Mutations at a nanobody interface with an NTF2-related export protein

One phenylalanine on a strand of the target was gripped by three binder side chains at once in the starting design, which made it the most distinctive feature of the site. The target was an NTF2-related export protein from Mycosphaerellaceae, possibly one domain of it, and the binder was a nanobody. No binding was measured: every structure and every effect described here was computed by a structure prediction model.

Target sequence: MADPAATATPFLERYFTTFDFGSRATLEGFYTSSSRLTFEDTTCTGASEIVPFLFEAPKQLEHKRAKTVVDEIGSGGNLSVLVTGLLEFGKRGTTSKFATSLVLGRKEGGTDGEERWVILSQIISISFDGSEEVDMDD

Starting nanobody sequence: QVQLVESGGALVQPGGSLRLSCAASGFTDPPIMERWYRQAPGKEREWVAGMWSGGSAASYEDSVKGRFTISRDDARNTVYLQMNSLKPEDTAVYYCNVLSGGRYWGQGTQVTVSS

Co-folded model of the target and the binder:
């Protein structure tokens, strides 16, 4: 694969546009029955659990993506993706930093040789100013 | 000033039920997610259940699915964990956790399942 980042970019644009501004019910097409999503330790398996979970995430949430790093994984053509930036919540200006790690795999049966991607694994973490490493024992 | 206060932990027999409560106050940012964690002696803390603030769908760690239910009373700013069919393996200190402009933890409440 000559440029993994360029390959992943259209997929990531569709994913985040759908999440932030589109119908989250249509996110089902981005996952499989065996996909896993973990948000801050909360874990969902399969599109049937993942999509309802994401559907109920705050509605006025927007990803302001700052950096994307993409690399190939092994010989199977999977991509490892890291996206970082800011999450904005509503018009009150509440923000946090986010990191989303994705493993993308190819979906069998694309039209006329067109490659299709799905999310096999996704980990989402958020960070807050000044409280990121609060010790539980305190 | 943010406070999370858990209550409801007790000693119960296997097969018993408990309801844990987590009363929340002092948040200046809207909460994002409410969660329950637990920590058994000598083990790392593990996630048990979670739900988005304002949502009704919940997610659970595999070993508690069908036995535990997370719920929320928004009028009281309280999160609950209903635990049914308790097993000795559920013995742990249970912690409430809220994401809201930060990660906030309660002090924990002890659940002991023993005959």
């Amino acid at each position: 694969m000559a440029d993994p980042a360029a390959t992943a970019t259209p997929f990531l644009e569709r994913y985040f546009t759908t999440f932030d501004f589109g119908s989250r019910a249509t996110l089902e097409g981005f996952y499989t029955s065996s996909s896993r999503l973990t948000f801050e330790d909360t874990t969902c398996t399969g599109a049937s659990e993942i999509v309802p979970f994401l559907f109920e995430a705050p509605k006025q949430l927007e990803h302001k993506r700052a950096k994307t790093v993409v690399d190939e994984i092994g010989s199977g053509g999977n991509l490892s993706v890291l996206v970082t930036g800011l999450l904005e919540f509503g018009k009150r200006g509440t923000t946090s930093k986010f990191a989303t790690s994705l493993v993308l795999g190819r979906k069998e049966g694309g039209t006329d040789g067109e490659e299709r991607w799905v999310i096999l694994s996704q980990i989402i973490s958020i960070s807050f100013d000044g409280s990121e490493e609060v010790d539980m024992d305190d | 000033q943010v406070q999370l206060v858990e209550s409801g932990g007790a000693l119960v027999q296997p097969g018993g039920s408990l309801r844990l409560s987590c009363a929340a106050s002092g948040f200046t940012d809207p909460p994002i997610m409410e969660r329950w964690y637990r920590q058994a002696p000598g083990k790392e803390r593990e996630w048990v259940a979670g739900m988005w603030s304002g949502g009704s769908a919940a997610s659970y760690e595999d070993s508690v699915k069908g036995r535990f239910t997370i719920s929320r009373d928004d009028a009281r700013n309280t999160v609950y964990l209903q635990m049914n069919s308790l097993k000795p393996e559920d013995t742990a200190v249970y912690y409430c956790n809220v994401l809201s402009g930060g990660r906030y933890w309660g002090q924990g409440t002890q659940v002991t399942v023993s005959s």

Residues are numbered sequentially along each chain. The phenylalanine is target F39, contacted by binder M33, W52 and L99. Around it lay more nonpolar surface (F53, P58, F89, I126, F128), with the acidic residues E40, D41 and E56 close by and the basic residues K91 and R92 in a neighbouring loop. In the starting model, binder R35 and R103 engaged E40, while S56 and A57 in CDR2 held E56. Each round below was compared with the incumbent, the best design up to that point.

The round with P30Y, R35W and G55A altered two CDR1 positions and one in CDR2. In the incumbent, P30 had no steady target contact, R35 packed against E40 and hydrogen-bonded to its backbone, and G55 only grazed E56. The trio was predicted to weaken binding, so the starting design remained the incumbent. Y30 still found no steady contact, W35 packed against F39 and E40 and hydrogen-bonded to T42, and A55 packed against E56. Elsewhere, R103 gained a salt bridge with D41 but lost its bond to the backbone of I126. Loss of a positive charge beside acidic E40 may have contributed, though the three mutations were not separated.

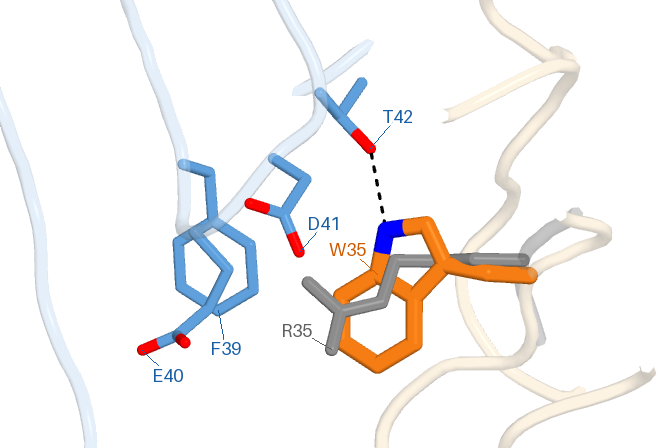
Close-up of R35W, with the old side chain in gray, the new one in orange and target residues F39, E40, D41 and T42 in blue. Here and below, any dashes link polar atoms that lie close in one sampled model; the text goes by what most predictions agree on, which may be fewer bonds.

S56A was tested alone. S56, in CDR2, bonded to E56 twice, once through its backbone and once through its side chain. The mutation was predicted to leave binding about unchanged, and the incumbent stayed. A56 kept the backbone hydrogen bond and lost the other, which suggests that the side-chain bond added little in the model.

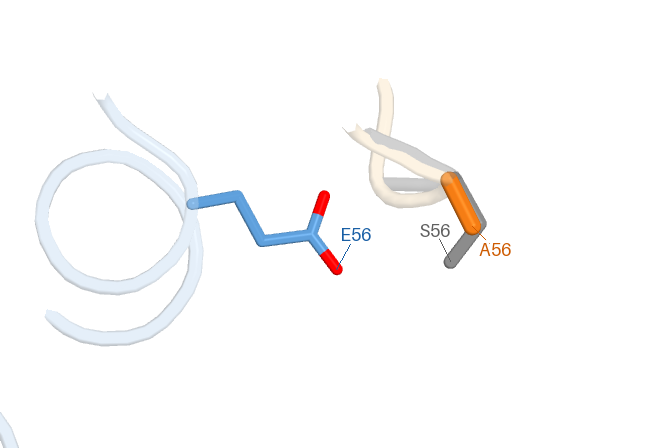
Close-up of S56A, with target residue E56.

Another round combined D29F in CDR1, S56T in CDR2 and G101D in CDR3. D29 made only slight contact with T94, S56 made its two bonds to E56, and G101 brushed F128 and S131. Together the mutations were predicted to strengthen binding, and the triple mutant became the incumbent. F29 now packed against R92 and T94, T56 reproduced both bonds to E56, and D101 still only brushed F128 and S131. The larger aromatic surface of F29 is a plausible source of the gain, but no variant isolated it. The improvement came even though Y95 and W105 both lost their packing on M136.

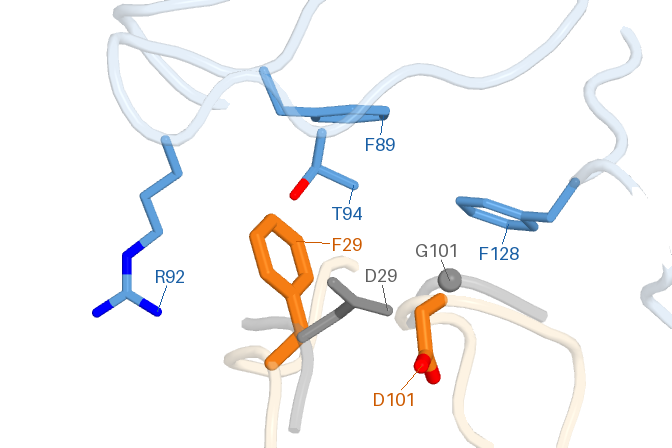
Close-up of D29F and G101D, with target residues F89, R92, T94 and F128.

A57R, L99Y and D101E were then introduced together. A57 hydrogen-bonded to E56 through its backbone, L99 packed against F39 and I126, and D101 made only marginal contact. The combination was predicted to weaken binding severely, and the incumbent was kept. The model gave no trustworthy placement of the binder, so there were no new contacts to interpret and no way to say which of the three mutations was responsible.

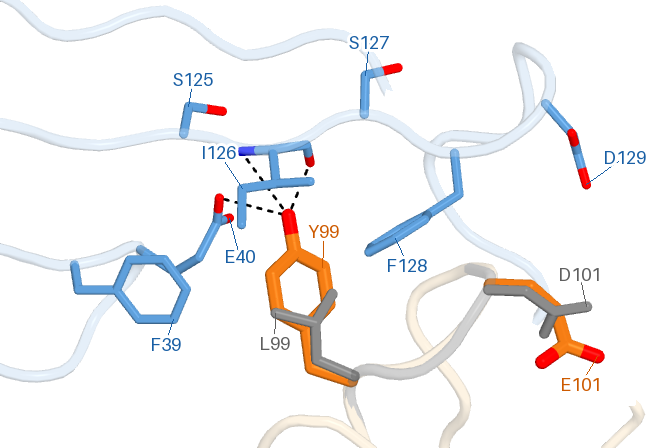
Close-up of L99Y and D101E, with target residues F39, E40, S125, I126, S127, F128 and D129.

A57V tested the same CDR2 position alone. The alanine offered E56 its backbone bond and little else. This single mutation was predicted to strengthen binding, and the design carrying V57 became the incumbent. The valine kept the backbone bond and also packed against P52 and E56. Its larger nonpolar side chain probably helped by covering P52.

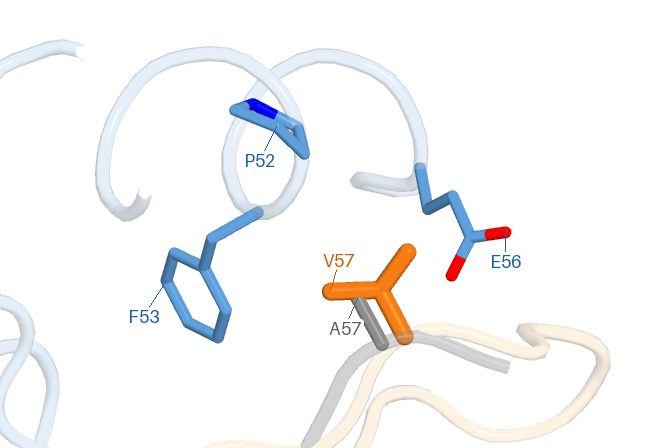
Close-up of A57V, with target residues P52, F53 and E56.

P30D and V57L were paired. P30 contributed a backbone hydrogen bond to R92, and V57 packed against P52 and E56 while keeping its backbone bond. The pair was predicted to strengthen binding and was carried forward as the incumbent. D30 formed a salt bridge with R92, hydrogen-bonded to T94 and packed against F89, G90 and T94, while L57 kept all the contacts of V57. The pose shifted: R35 now formed a salt bridge with E40 and S59 packed on T42, although F29 lost its packing on T94. The negative charge placed against R92 likely mattered, but L57 and the shift changed alongside it.

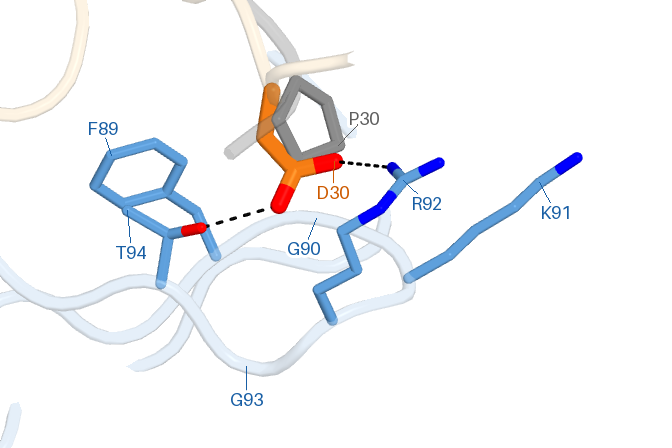
Close-up of P30D, with the old binder laid onto the new pose and target residues F89, G90, K91, R92, G93 and T94.

I32L and L57P were examined together. I32, in CDR1, packed against P58, F89 and I126, and L57 combined packing on P52 and E56 with its backbone bond. Binding was predicted to stay about the same, so the incumbent held. L32 touched the same three residues as isoleucine had. P57 packed against F53 and E56 but lost the backbone bond, and T56 lost its own backbone bond as well. D30 gained hydrogen bonds to the backbones of K91 and R92, which may have offset those losses.

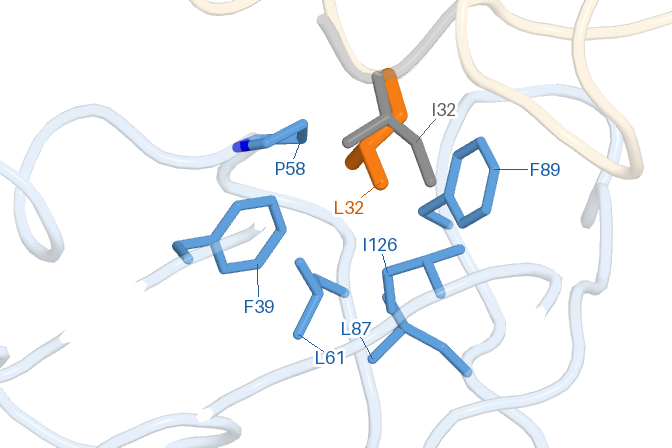
Close-up of I32L, with target residues F39, P58, L61, L87, F89 and I126.

I32L returned alongside M33L and S100A. I32 made the contacts just described, M33 packed against F39 and F53, and S100, in CDR3, hydrogen-bonded to S127 through its backbone. The trio was predicted to leave binding about level, and the incumbent was retained. L32 again matched isoleucine, L33 packed on F39 and E40 instead of F53, and A100 was left with only glancing contacts. F29 regained its packing on T94, while L99 lost F39. Because both CDR1 changes kept a nonpolar side chain, a small net effect is reasonable.

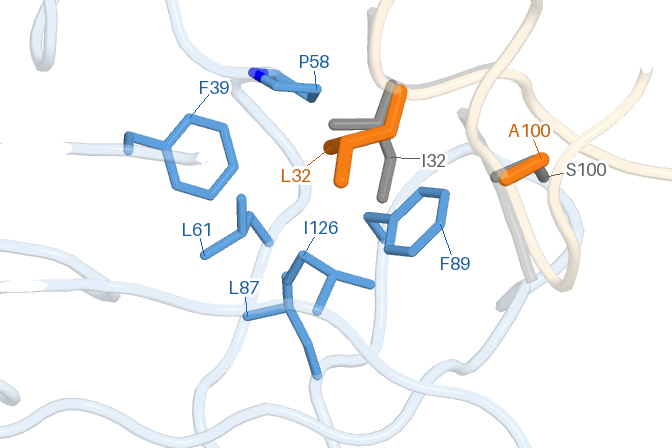
Close-up of I32L and S100A, with target residues F39, P58, L61, L87, F89 and I126.

D30N was joined with S100Y. D30 held R92 by a salt bridge and also engaged T94, F89 and G90, and S100 had its backbone bond to S127. The pair was predicted to weaken binding, leaving the incumbent in place. N30 kept only a backbone hydrogen bond to R92, Y100 merely skimmed F128, and the pose shifted. Asparagine is close to aspartate in size but carries no charge, so the missing salt bridge is a likely part of the cost, with Y100 a possible contributor.

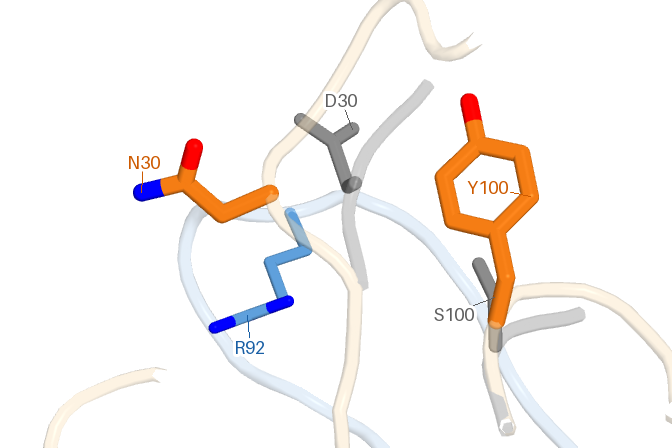
Close-up of D30N and S100Y, with the old binder laid onto the new pose and target residue R92.

S100A was also tried by itself. The only listed contact of S100 was its backbone bond to S127. The mutation was predicted to have little effect on binding, and the incumbent did not change. A100 bonded through its backbone to both S96 and S127. Since the serine side chain had no listed role, its removal could be expected to cost little.

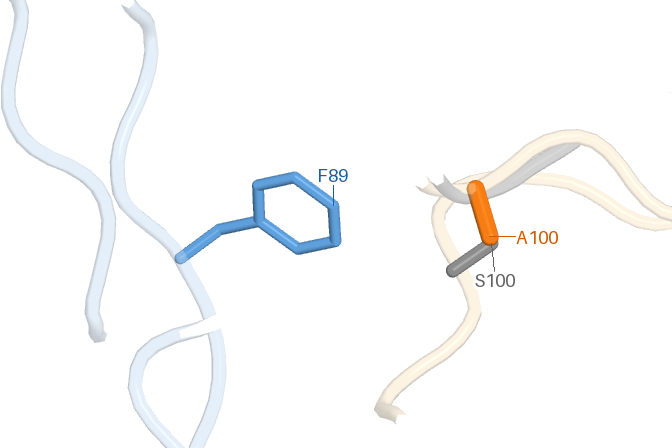
Close-up of S100A, with target residue F89.

R35F and S59P formed another pair. R35 made a salt bridge with E40, and S59, in CDR2, packed on T42. Together they were predicted to weaken binding severely, and the incumbent stood. F35 packed against F128 and P59 still packed on T42, but the pose shifted, D30 lost its contacts with T94, and M33 lost F53. Replacing a positive charge that had faced E40 with a nonpolar ring probably hurt, though the share due to S59P is unknown.

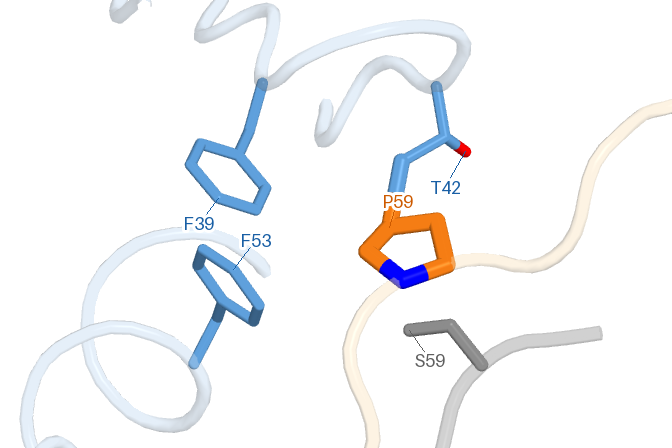
Close-up of S59P, with target residues F39, T42 and F53.

I32F put an aromatic ring where isoleucine had packed against P58, F89 and I126. Binding was predicted to remain about as before, with no change of incumbent. F32 reached further, packing against F39, P58, L61, L87, F89, I126 and F128. However, D30 exchanged its salt bridge with R92 for hydrogen bonds to the backbones of K91 and R92, so the added nonpolar contact may have been cancelled by the lost charge pairing.

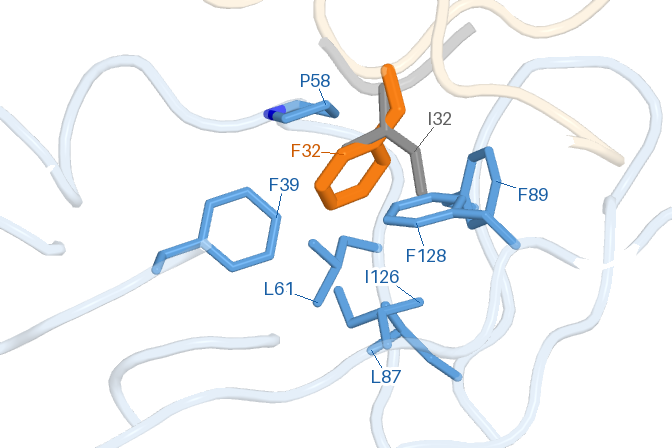
Close-up of I32F, with target residues F39, P58, L61, L87, F89, I126 and F128.

L57Y was coupled with L99M. L57 packed against P52 and E56 and kept its backbone bond to E56, while L99 packed against F39, E40 and I126. The double mutant was predicted to weaken binding, and the incumbent survived. Y57 packed on P52, F53 and E56 but lost the backbone bond, and M99 exchanged I126 for F128. T56 also lost its side-chain bond to E56. Fewer polar ties to E56 may explain part of the decline, but the two mutations cannot be separated.

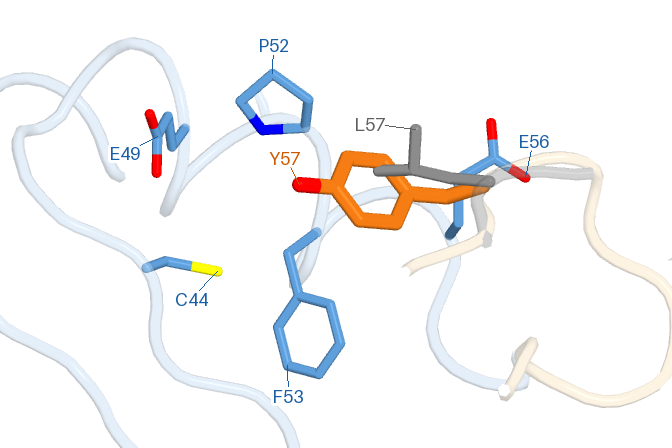
Close-up of L57Y, with target residues C44, E49, P52, F53 and E56.

G102R placed a long, charged side chain in CDR3, where glycine had only brushed S127. It was predicted to make almost no difference to binding, and the incumbent carried on. R102 also did no more than brush S127. With no acidic partner among its contacts, the new charge had little visible means of helping.

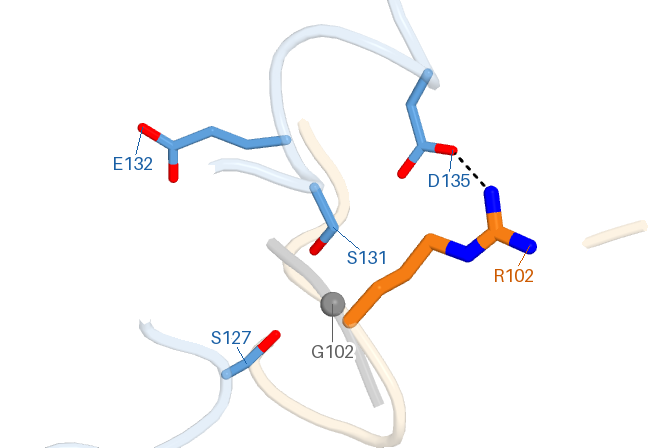
Close-up of G102R, with target residues S127, S131, E132 and D135.

I32P replaced the isoleucine that packed against P58, F89 and I126. It was predicted to weaken binding severely, so the incumbent was not displaced. P32 still packed against P58 and F89 but lost I126, and the binder adopted a different pose. Proline restricts the backbone, which may have disturbed CDR1; the one lost contact does not by itself account for so large an effect.

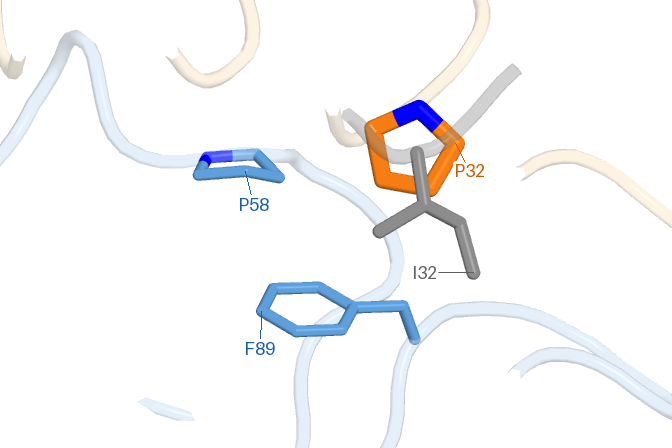
Close-up of I32P, with the old binder laid onto the new pose and target residues P58 and F89.

The best design overall was therefore the one that paired D30 with L57 and retained F29, T56 and D101. Relative to the starting nanobody, it was predicted to strengthen binding greatly.

Final nanobody sequence: QVQLVESGGALVQPGGSLRLSCAASGFTFDPIMERWYRQAPGKEREWVAGMWSGGTLASYEDSVKGRFTISRDDARNTVYLQMNSLKPEDTAVYYCNVLSDGRYWGQGTQVTVSS

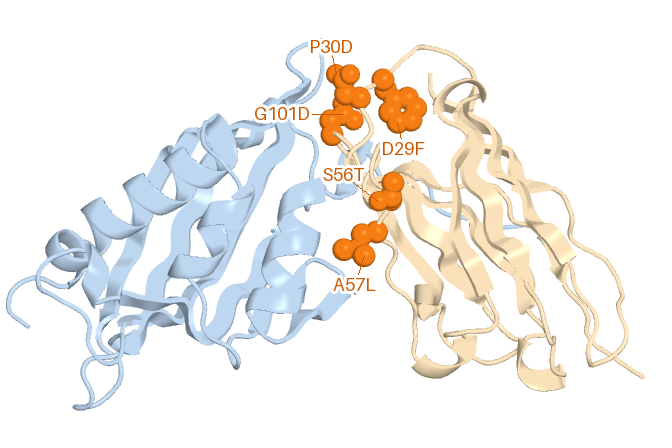
The whole final complex, with the target in pale blue, the binder in pale orange and the side chains that differ from the start shown as orange spheres.

The predictions favor a binder that fills this target's nonpolar surface and matches its charges. Position 32 needs a nonpolar side chain against P58, F89 and I126: phenylalanine was tolerated alone and leucine in combinations, whereas proline is best avoided. Position 57 favors a compact nonpolar side chain over P52 and E56. Valine improved on alanine by itself, and leucine was carried forward in a pair, while arginine and tyrosine appeared only in combinations that lost. Leucine at 99 suits F39 and I126, and both of its replacements were likewise in losing combinations.

Charge pairing appears to matter at two places. An acid at 30 faces R92, and a base at 35 faces E40; the variants lacking those charges fared worse, but always with other mutations present. Phenylalanine at 29 and aspartate at 101 arrived with a gain that cannot be divided between them. Position 56 can rely on its backbone bond to E56, since losing the side-chain bond cost little. Alanine at 100 and arginine at 102 were also neutral, so these positions offer room for change but little evident leverage. W52 and R103 made many of the contacts to the target but were never varied, so their importance remains an inference. Packing of Y95 on M136 came and went without following the predicted outcome, and is a poor guide to design.